# Designing a minibinder for adenylyl-sulfate kinase

Target, bacterial adenylyl-sulfate kinase: MANLIWITGLSGSGKTTIGYEVFKHIKESQKDTVFLDGDTFRDILGNDLGHKLEDRLENARRIHRMCKFLISQDINVICATMSLYSEIHDLNRKMIENYFEIFIECSMDELIRRDQKGLYSQAINGERNDVVGINLVFDKPSDCDLIIENNTKEYLNVKVQNILNLIGETNETR

Starting binder: QSREETLANARRFFEGALEALADEDDDLFGEGMDEEDEDRVIIVIMDLLEQLGYDEVLDEEQREARGMVRNFVRRFRARRQ

In silico complex, binder last:
Amino acid sequence: MANLIWITGLSGSGKTTIGYEVFKHIKESQKDTVFLDGDTFRDILGNDLGHKLEDRLENARRIHRMCKFLISQDINVICATMSLYSEIHDLNRKMIENYFEIFIECSMDELIRRDQKGLYSQAINGERNDVVGINLVFDKPSDCDLIIENNTKEYLNVKVQNILNLIGETNETR
Amino acid sequence: QSREETLANARRFFEGALEALADEDDDLFGEGMDEEDEDRVIIVIMDLLEQLGYDEVLDEEQREARGMVRNFVRRFRARRQ
């Protein structure tokens, strides 16, 4: 009955903004609903982990386990996270019945232009070597339920409504 | 939702969280927790309670819930010897 809504994308893609708006809409009618922010999760439950690929995979596994626990308690979860790993997406799909996977796609040119917290410029200038999409590889979702192009910050309501429509259509057919 | 229904849901959530922390087959972290891990889990549990609205209805229960989770995590650590 509870839904896992996994909203993923690179840093600066707008996944958290879109995810939080989706959360607000669902929370209005379904009070047993939480928003799980991957950055906050990492700051609290992943702060023992480094920034190498294996550390990022372990953090993603911890996020999966938290989501699975919350779903088992009949709590809807909107999870906004970078965790762009097919292993984790496959595990979510296998273990969580009502799993919705949304990829927030933002071009590298636009991510560099936004340069959230100087992240991309620091990676390009060689000041850091741990930036996913520049220094580290990721798995672009091939089996996600919806792709939202977010190369402009305009039309937020339409982007959010497309996600809500996906979830509503699936719930109605069940 | 009524206050009684909210209280019942809060208790069910706490009991489920306590069981999940002790469940060897579905362990939240996969491997053992130290004292710092316990504190981090408590912080996350309290954030989730706030989102679910339990802290507004259960001001006195919010304090008890923190104590319950912290005591459980401490007992869980002791059992892993």
């Amino acid at each position: 009955m509870a839904n896992l809504i996994w909203i993923t994308g690179l840093s600066g893609s707008g996944k958290t903004t879109i995810g939080y708006e989706v959360f607000k809409h669902i929370k209005e009618s379904q009070k047993d609903t939480v928003f799980l922010d991957g950055d906050t999760f990492r700051d609290i439950l992943g702060n023992d982990l480094g920034h190498k690929l294996e550390d990022r995979l372990e953090n993603a596994r911890r996020i999966h386990r938290m989501c699975k626990f919350l779903i088992s308690q009949d709590i809807n979860v909107i999870c906004a996270t970078m965790s762009l790993y097919s292993e984790i997406h496959d595990l979510n799909r296998k273990m969580i019945e009502n799993y919705f996977e949304i990829f927030i796609e933002c071009s590298m040119d636009e991510l560099i232009r936004r340069d959230q917290k100087g992240l991309y410029s620091q990676a390009i200038n060689g000041e850091r070597n741990d930036v996913v999409g520049i220094n580290l590889v990721f798995d672009k979702p091939s089996d996600c339920d919806l792709i939202i192009e977010n190369n402009t910050k305009e039309y937020l309501n339409v982007k959010v409504q497309n996600i809500l429509n996906l979830i509503g259509e699936t719930n109605e057919t069940r | 939702q009524s206050r009684e229904e909210t209280l019942a849901n809060a208790r069910r959530f706490f009991e489920g969280a306590l069981e999940a922390l002790a469940d060897e087959d579905d362990d939240l972290f996969g491997e053992g927790m130290d004292e710092e891990d316990e504190d981090r889990v408590i912080i996350v549990i309290m954030d989730l309670l706030e989102q679910l609205g339990y802290d507004e209805v259960l001001d006195e229960e919010q304090r008890e819930a923190r104590g319950m989770v912290r005591n459980f995590v401490r007992r869980f650590r002791a059992r892993r010897q």

All structures and binding outcomes here were predicted by computer rather than measured.

## Helix 2

The first mutant had leucine in place of binder Val44, which lay against target Ile44 and Leu45. The swap merited a look because it left predicted binding about unchanged. Leucine also reached target Phe41 and Met66, but binder Arg40 lost its hydrogen bonds and salt bridge, perhaps offsetting the extra packing.

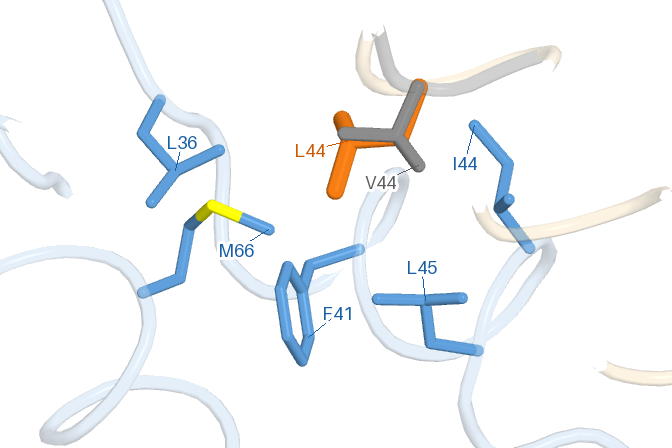
Leucine in place of binder Val44 near target Phe41, Ile44, Leu45 and Met66, with the old side chain gray, the new one orange and target residues blue. Only one of the repeated predictions is pictured each time, with dashes for its possible hydrogen bonds; only those that persist from model to model count as bonds in the text.

Leucine in place of binder Ile43, which touched target Ile44, gave a predicted affinity similar to that of the working design, still the starting sequence. The contact persisted, suggesting that either hydrophobic shape served.

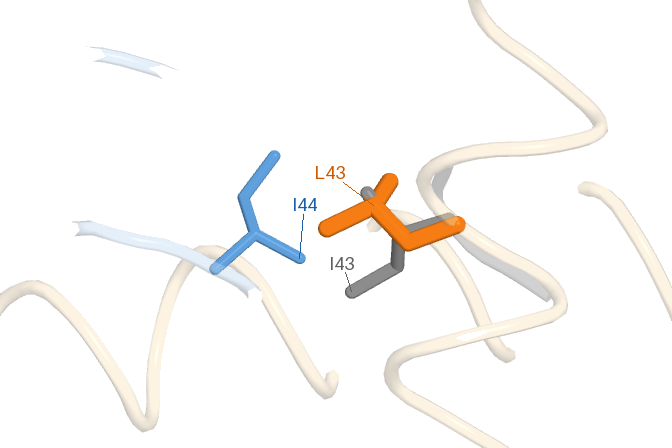
Leucine in place of binder Ile43, beside target Ile44.

Isoleucine was tried in place of binder Gln51, which rested on target Val34 and Phe35, hydrogen-bonded to the Phe35 backbone and used its own backbone to bond to target Lys27. Predicted affinity fell sharply. No reliable bound arrangement emerged, plausibly because a hydrocarbon side chain could not supply the bond to Phe35.

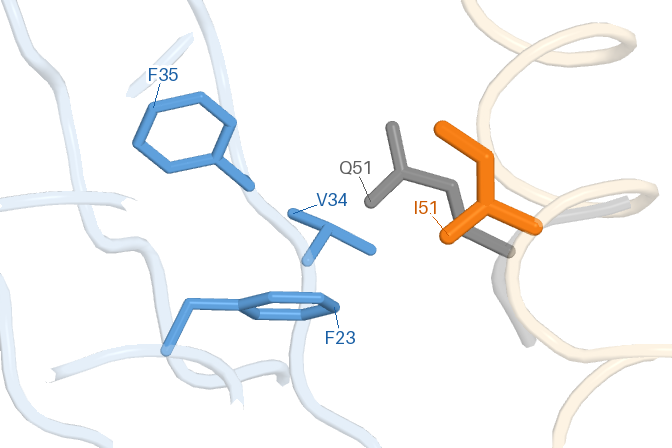
Isoleucine in place of binder Gln51, near target Phe23, Val34 and Phe35.

With alanine in place of binder Val41, which grazed target Leu45, modelled binding held. Alanine grazed the same residue, so valine's extra bulk probably contributed little. Binder Arg40 lost its hydrogen bond to target Asn47 and its salt bridge to target Asp48 without evident cost.

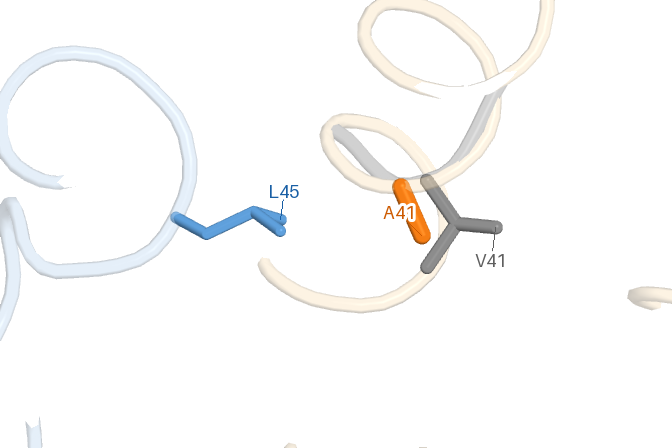
Alanine in place of binder Val41, beside target Leu45.

Methionine in place of binder Gln51, the hydrogen-bonding partner of the target's Phe35 backbone, was assessed next and was predicted to fall far short of the working design. The complex could not be modelled with confidence. Methionine has roughly glutamine's reach but lacks its amide, so length alone seemed insufficient.

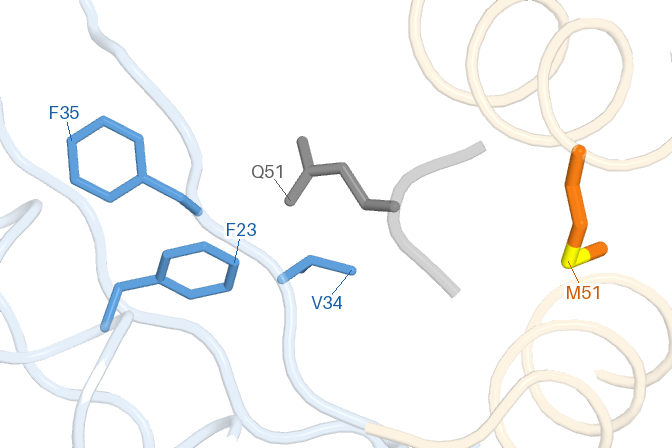
Methionine in place of binder Gln51, overlaid on the earlier pose near target Phe23, Val34 and Phe35.

## The loop and neighboring helix 2

Binding was examined for asparagine in place of binder Asp27, a loop residue that brushed target Arg65. The prediction was a gain, and this mutant became the working design. Asparagine still only brushed Arg65, but binder Tyr54 gained a hydrogen bond to target Asp32, and binder Arg40 no longer sat close to the like-charged target Arg62. Removing a charge from the acidic loop may have helped indirectly.

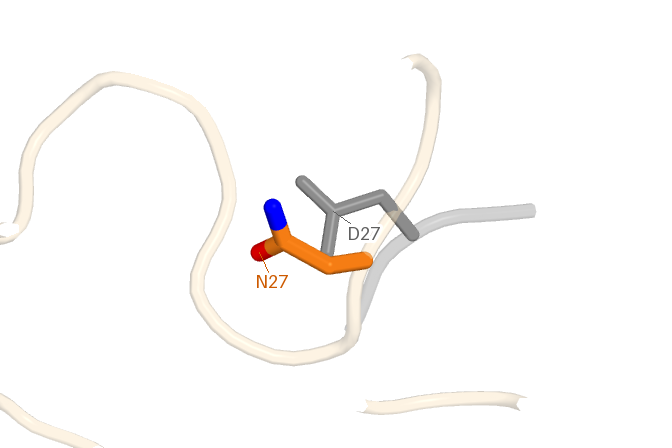
Asparagine in place of binder Asp27, with no target residue close enough to draw.

Aspartate in place of binder Gly32, which had no stable target contact, was of interest because it did not move predicted binding. The aspartate found no lasting partner either, which probably explained the tolerance.

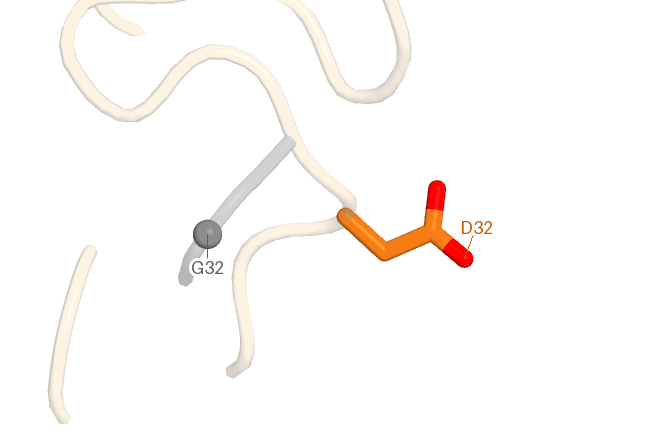
Aspartate in place of binder Gly32, with the old binder overlaid on the new pose and no target residue close enough to draw.

Threonine was placed instead of binder Gln51, which still touched target Val34 and bonded to Lys27 and Phe35. This mutant's computed affinity was far below the working design's, and its position on the target was uncertain. Threonine can form hydrogen bonds but was probably too short to reach the Phe35 backbone. Taken together, the swaps here suggested a need for both reach and a polar tip.

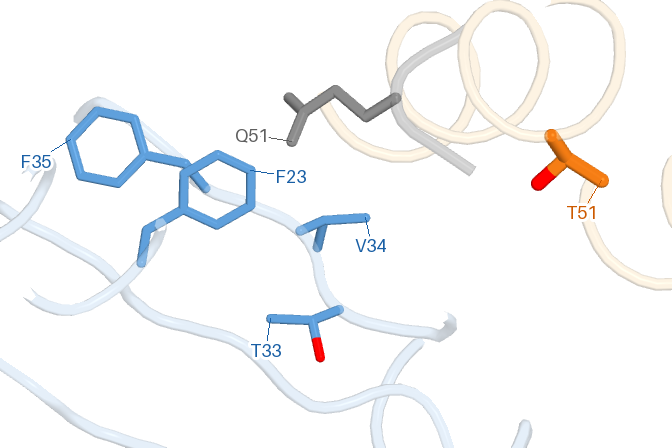
Threonine in place of binder Gln51, overlaid on the earlier pose near target Phe23, Thr33, Val34 and Phe35.

Following a swap to methionine in place of binder Leu48, which nestled against target Val34 and Leu70, predicted affinity was maintained. Methionine kept both contacts, consistent with a nonpolar patch that accepted either side chain.

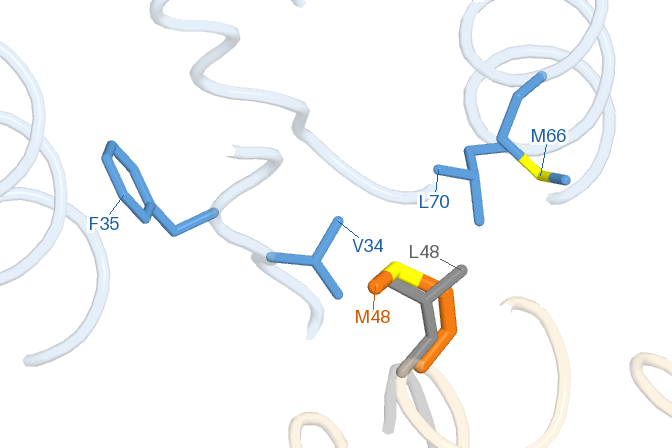
Methionine in place of binder Leu48, near target Val34, Phe35, Met66 and Leu70.

With phenylalanine in place of binder Val41, only lightly in touch with target Leu45, expected binding stayed level. The ring merely skimmed target Leu45 and Met66. Since small and large side chains fared alike, this position appeared peripheral.

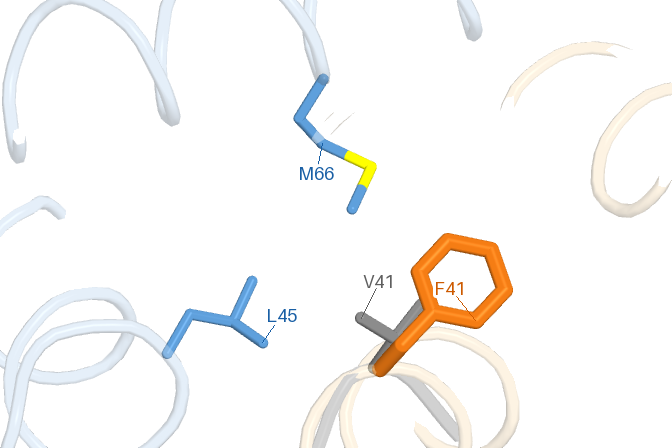
Phenylalanine in place of binder Val41, near target Leu45 and Met66.

Phenylalanine was assessed in place of binder Met33, a loop residue with no persistent target contact, and was predicted to perform like the working design. The ring likewise found no lasting partner, and a new hydrogen bond from the backbone of binder Asn27 to target Arg65 brought no evident benefit.

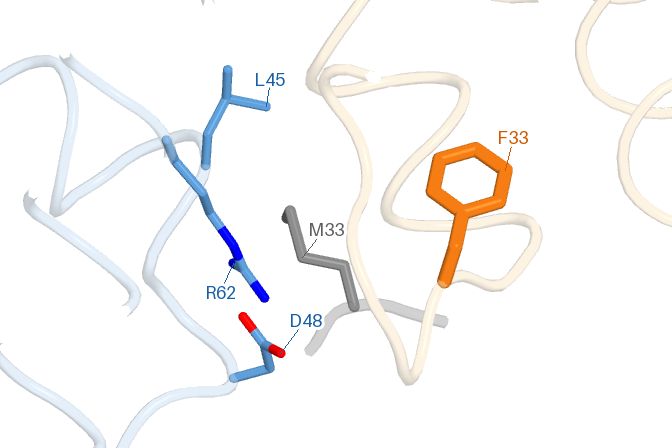
Phenylalanine in place of binder Met33, near target Leu45, Asp48 and Arg62.

For asparagine in place of binder Glu31, also without a regular target partner, the binding prediction was parity with the working design. Asparagine remained unengaged, so removing loop charge was not helpful everywhere. The bond between binder Tyr54 and target Asp32 disappeared, suggesting that it was dispensable.

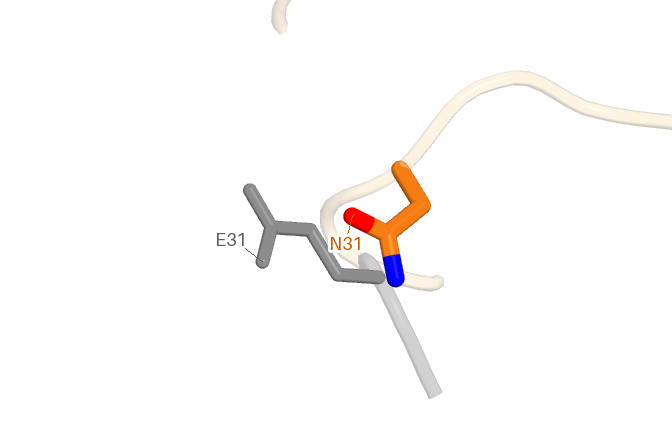
Asparagine in place of binder Glu31, with no target residue close enough to draw.

## The helix 2 tip and helix 3

Aspartate in place of binder Leu52, which lay against target Asp32, Val34 and Ile75, deserved attention because it severely impaired predicted binding. No dependable complex was obtained. A carboxylate was probably ill suited to two hydrophobic neighbors and may also have been repelled by target Asp32.

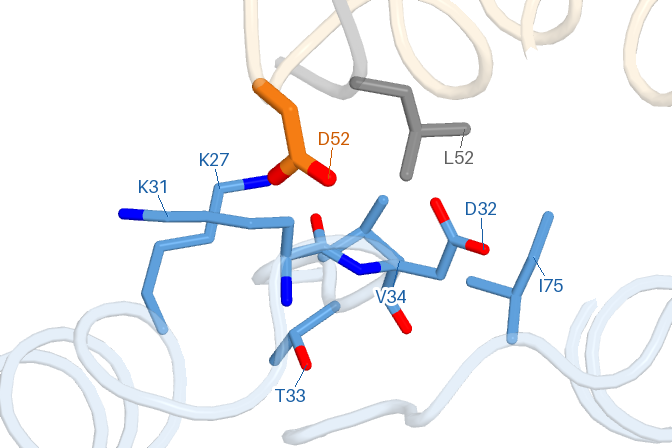
Aspartate in place of binder Leu52, overlaid on the earlier pose near target Lys27, Asp32, Val34 and Ile75.

Methionine in place of binder Glu61, a helix 3 residue with no sustained target contact, gave a much higher predicted affinity, and this mutant became the working design. Methionine made no sustained contact either, but the binder shifted on the target. In helix 1, Ala17 met target Met66, Leu21 met target Leu45, and the Ala20 backbone bonded to target Arg65. Binder Leu28 left target Met66, and binder Tyr54 lost its bond to target Asp32. Closer engagement of helix 1 may have accounted for the gain, although the contacts did not reveal how the swap caused the shift.

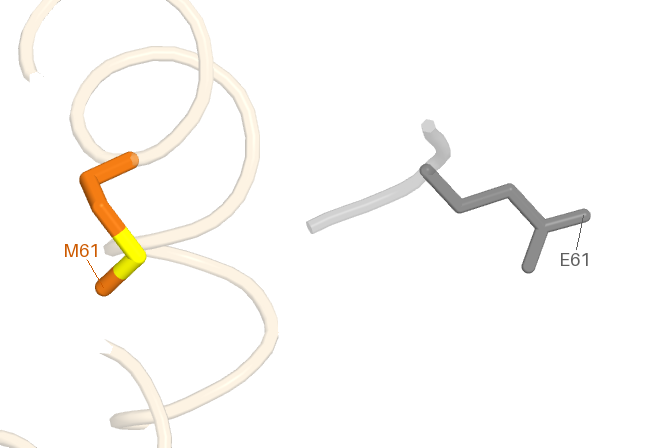
Methionine in place of binder Glu61, with the old binder overlaid on the new pose and no target residue close enough to draw.

With phenylalanine in place of binder Leu52, still seated on target Asp32, Val34 and Ile75, computed affinity decreased. The ring kept Val34 and Ile75 but lost Asp32. The loss was milder than with aspartate, suggesting that the site needed hydrophobicity and fitted leucine's shape better.

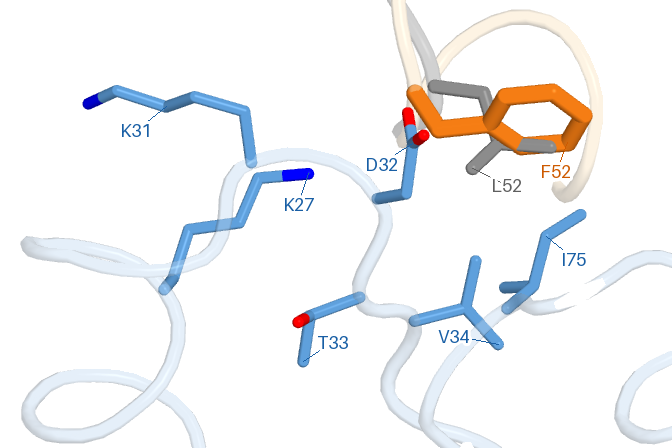
Phenylalanine in place of binder Leu52, near target Lys27, Asp32, Val34 and Ile75.

## The interface as a whole

The best design carried asparagine in place of Asp27 and methionine in place of Glu61. It had a confidently modelled interface and was predicted to bind far better than the starting binder.

Final binder: QSREETLANARRFFEGALEALADEDDNLFGEGMDEEDEDRVIIVIMDLLEQLGYDEVLDEMQREARGMVRNFVRRFRARRQ

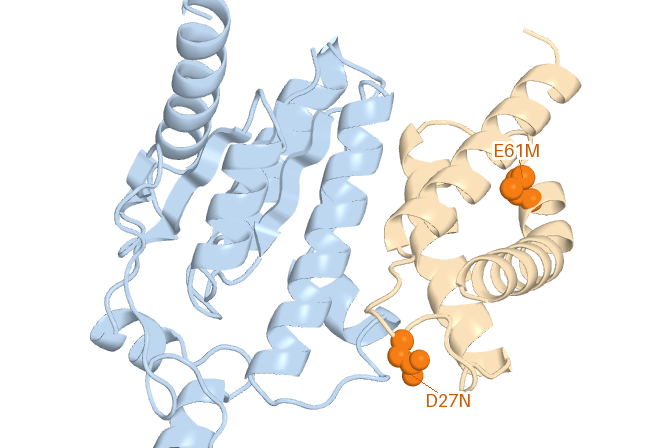
The final complex, with the target pale blue, the binder pale orange and side chains differing from the start as orange spheres.

The predictions favored glutamine at binder position 51, bonding to the target's Phe35 backbone, and leucine at 52, against target Val34 and Ile75. Binder positions 43, 44 and 48 accepted the similar hydrophobic side chains tried, facing target Ile44, Leu45 and Val34 respectively, while 31 to 33 and 41 tolerated their swaps.

In the final model, binder Phe13, Ala17, Ala20 and Leu21 together covered target Leu45, Met66, Phe69, Leu70 and Ile75, and binder Asp26 formed salt bridges with target Arg62 and Arg65, although none of these positions was varied. Asparagine at binder 27 and methionine at 61 were favored, apparently through indirect effects. The predictions argued against nonpolar or short side chains at binder 51, and against an acid or a bulky ring at 52.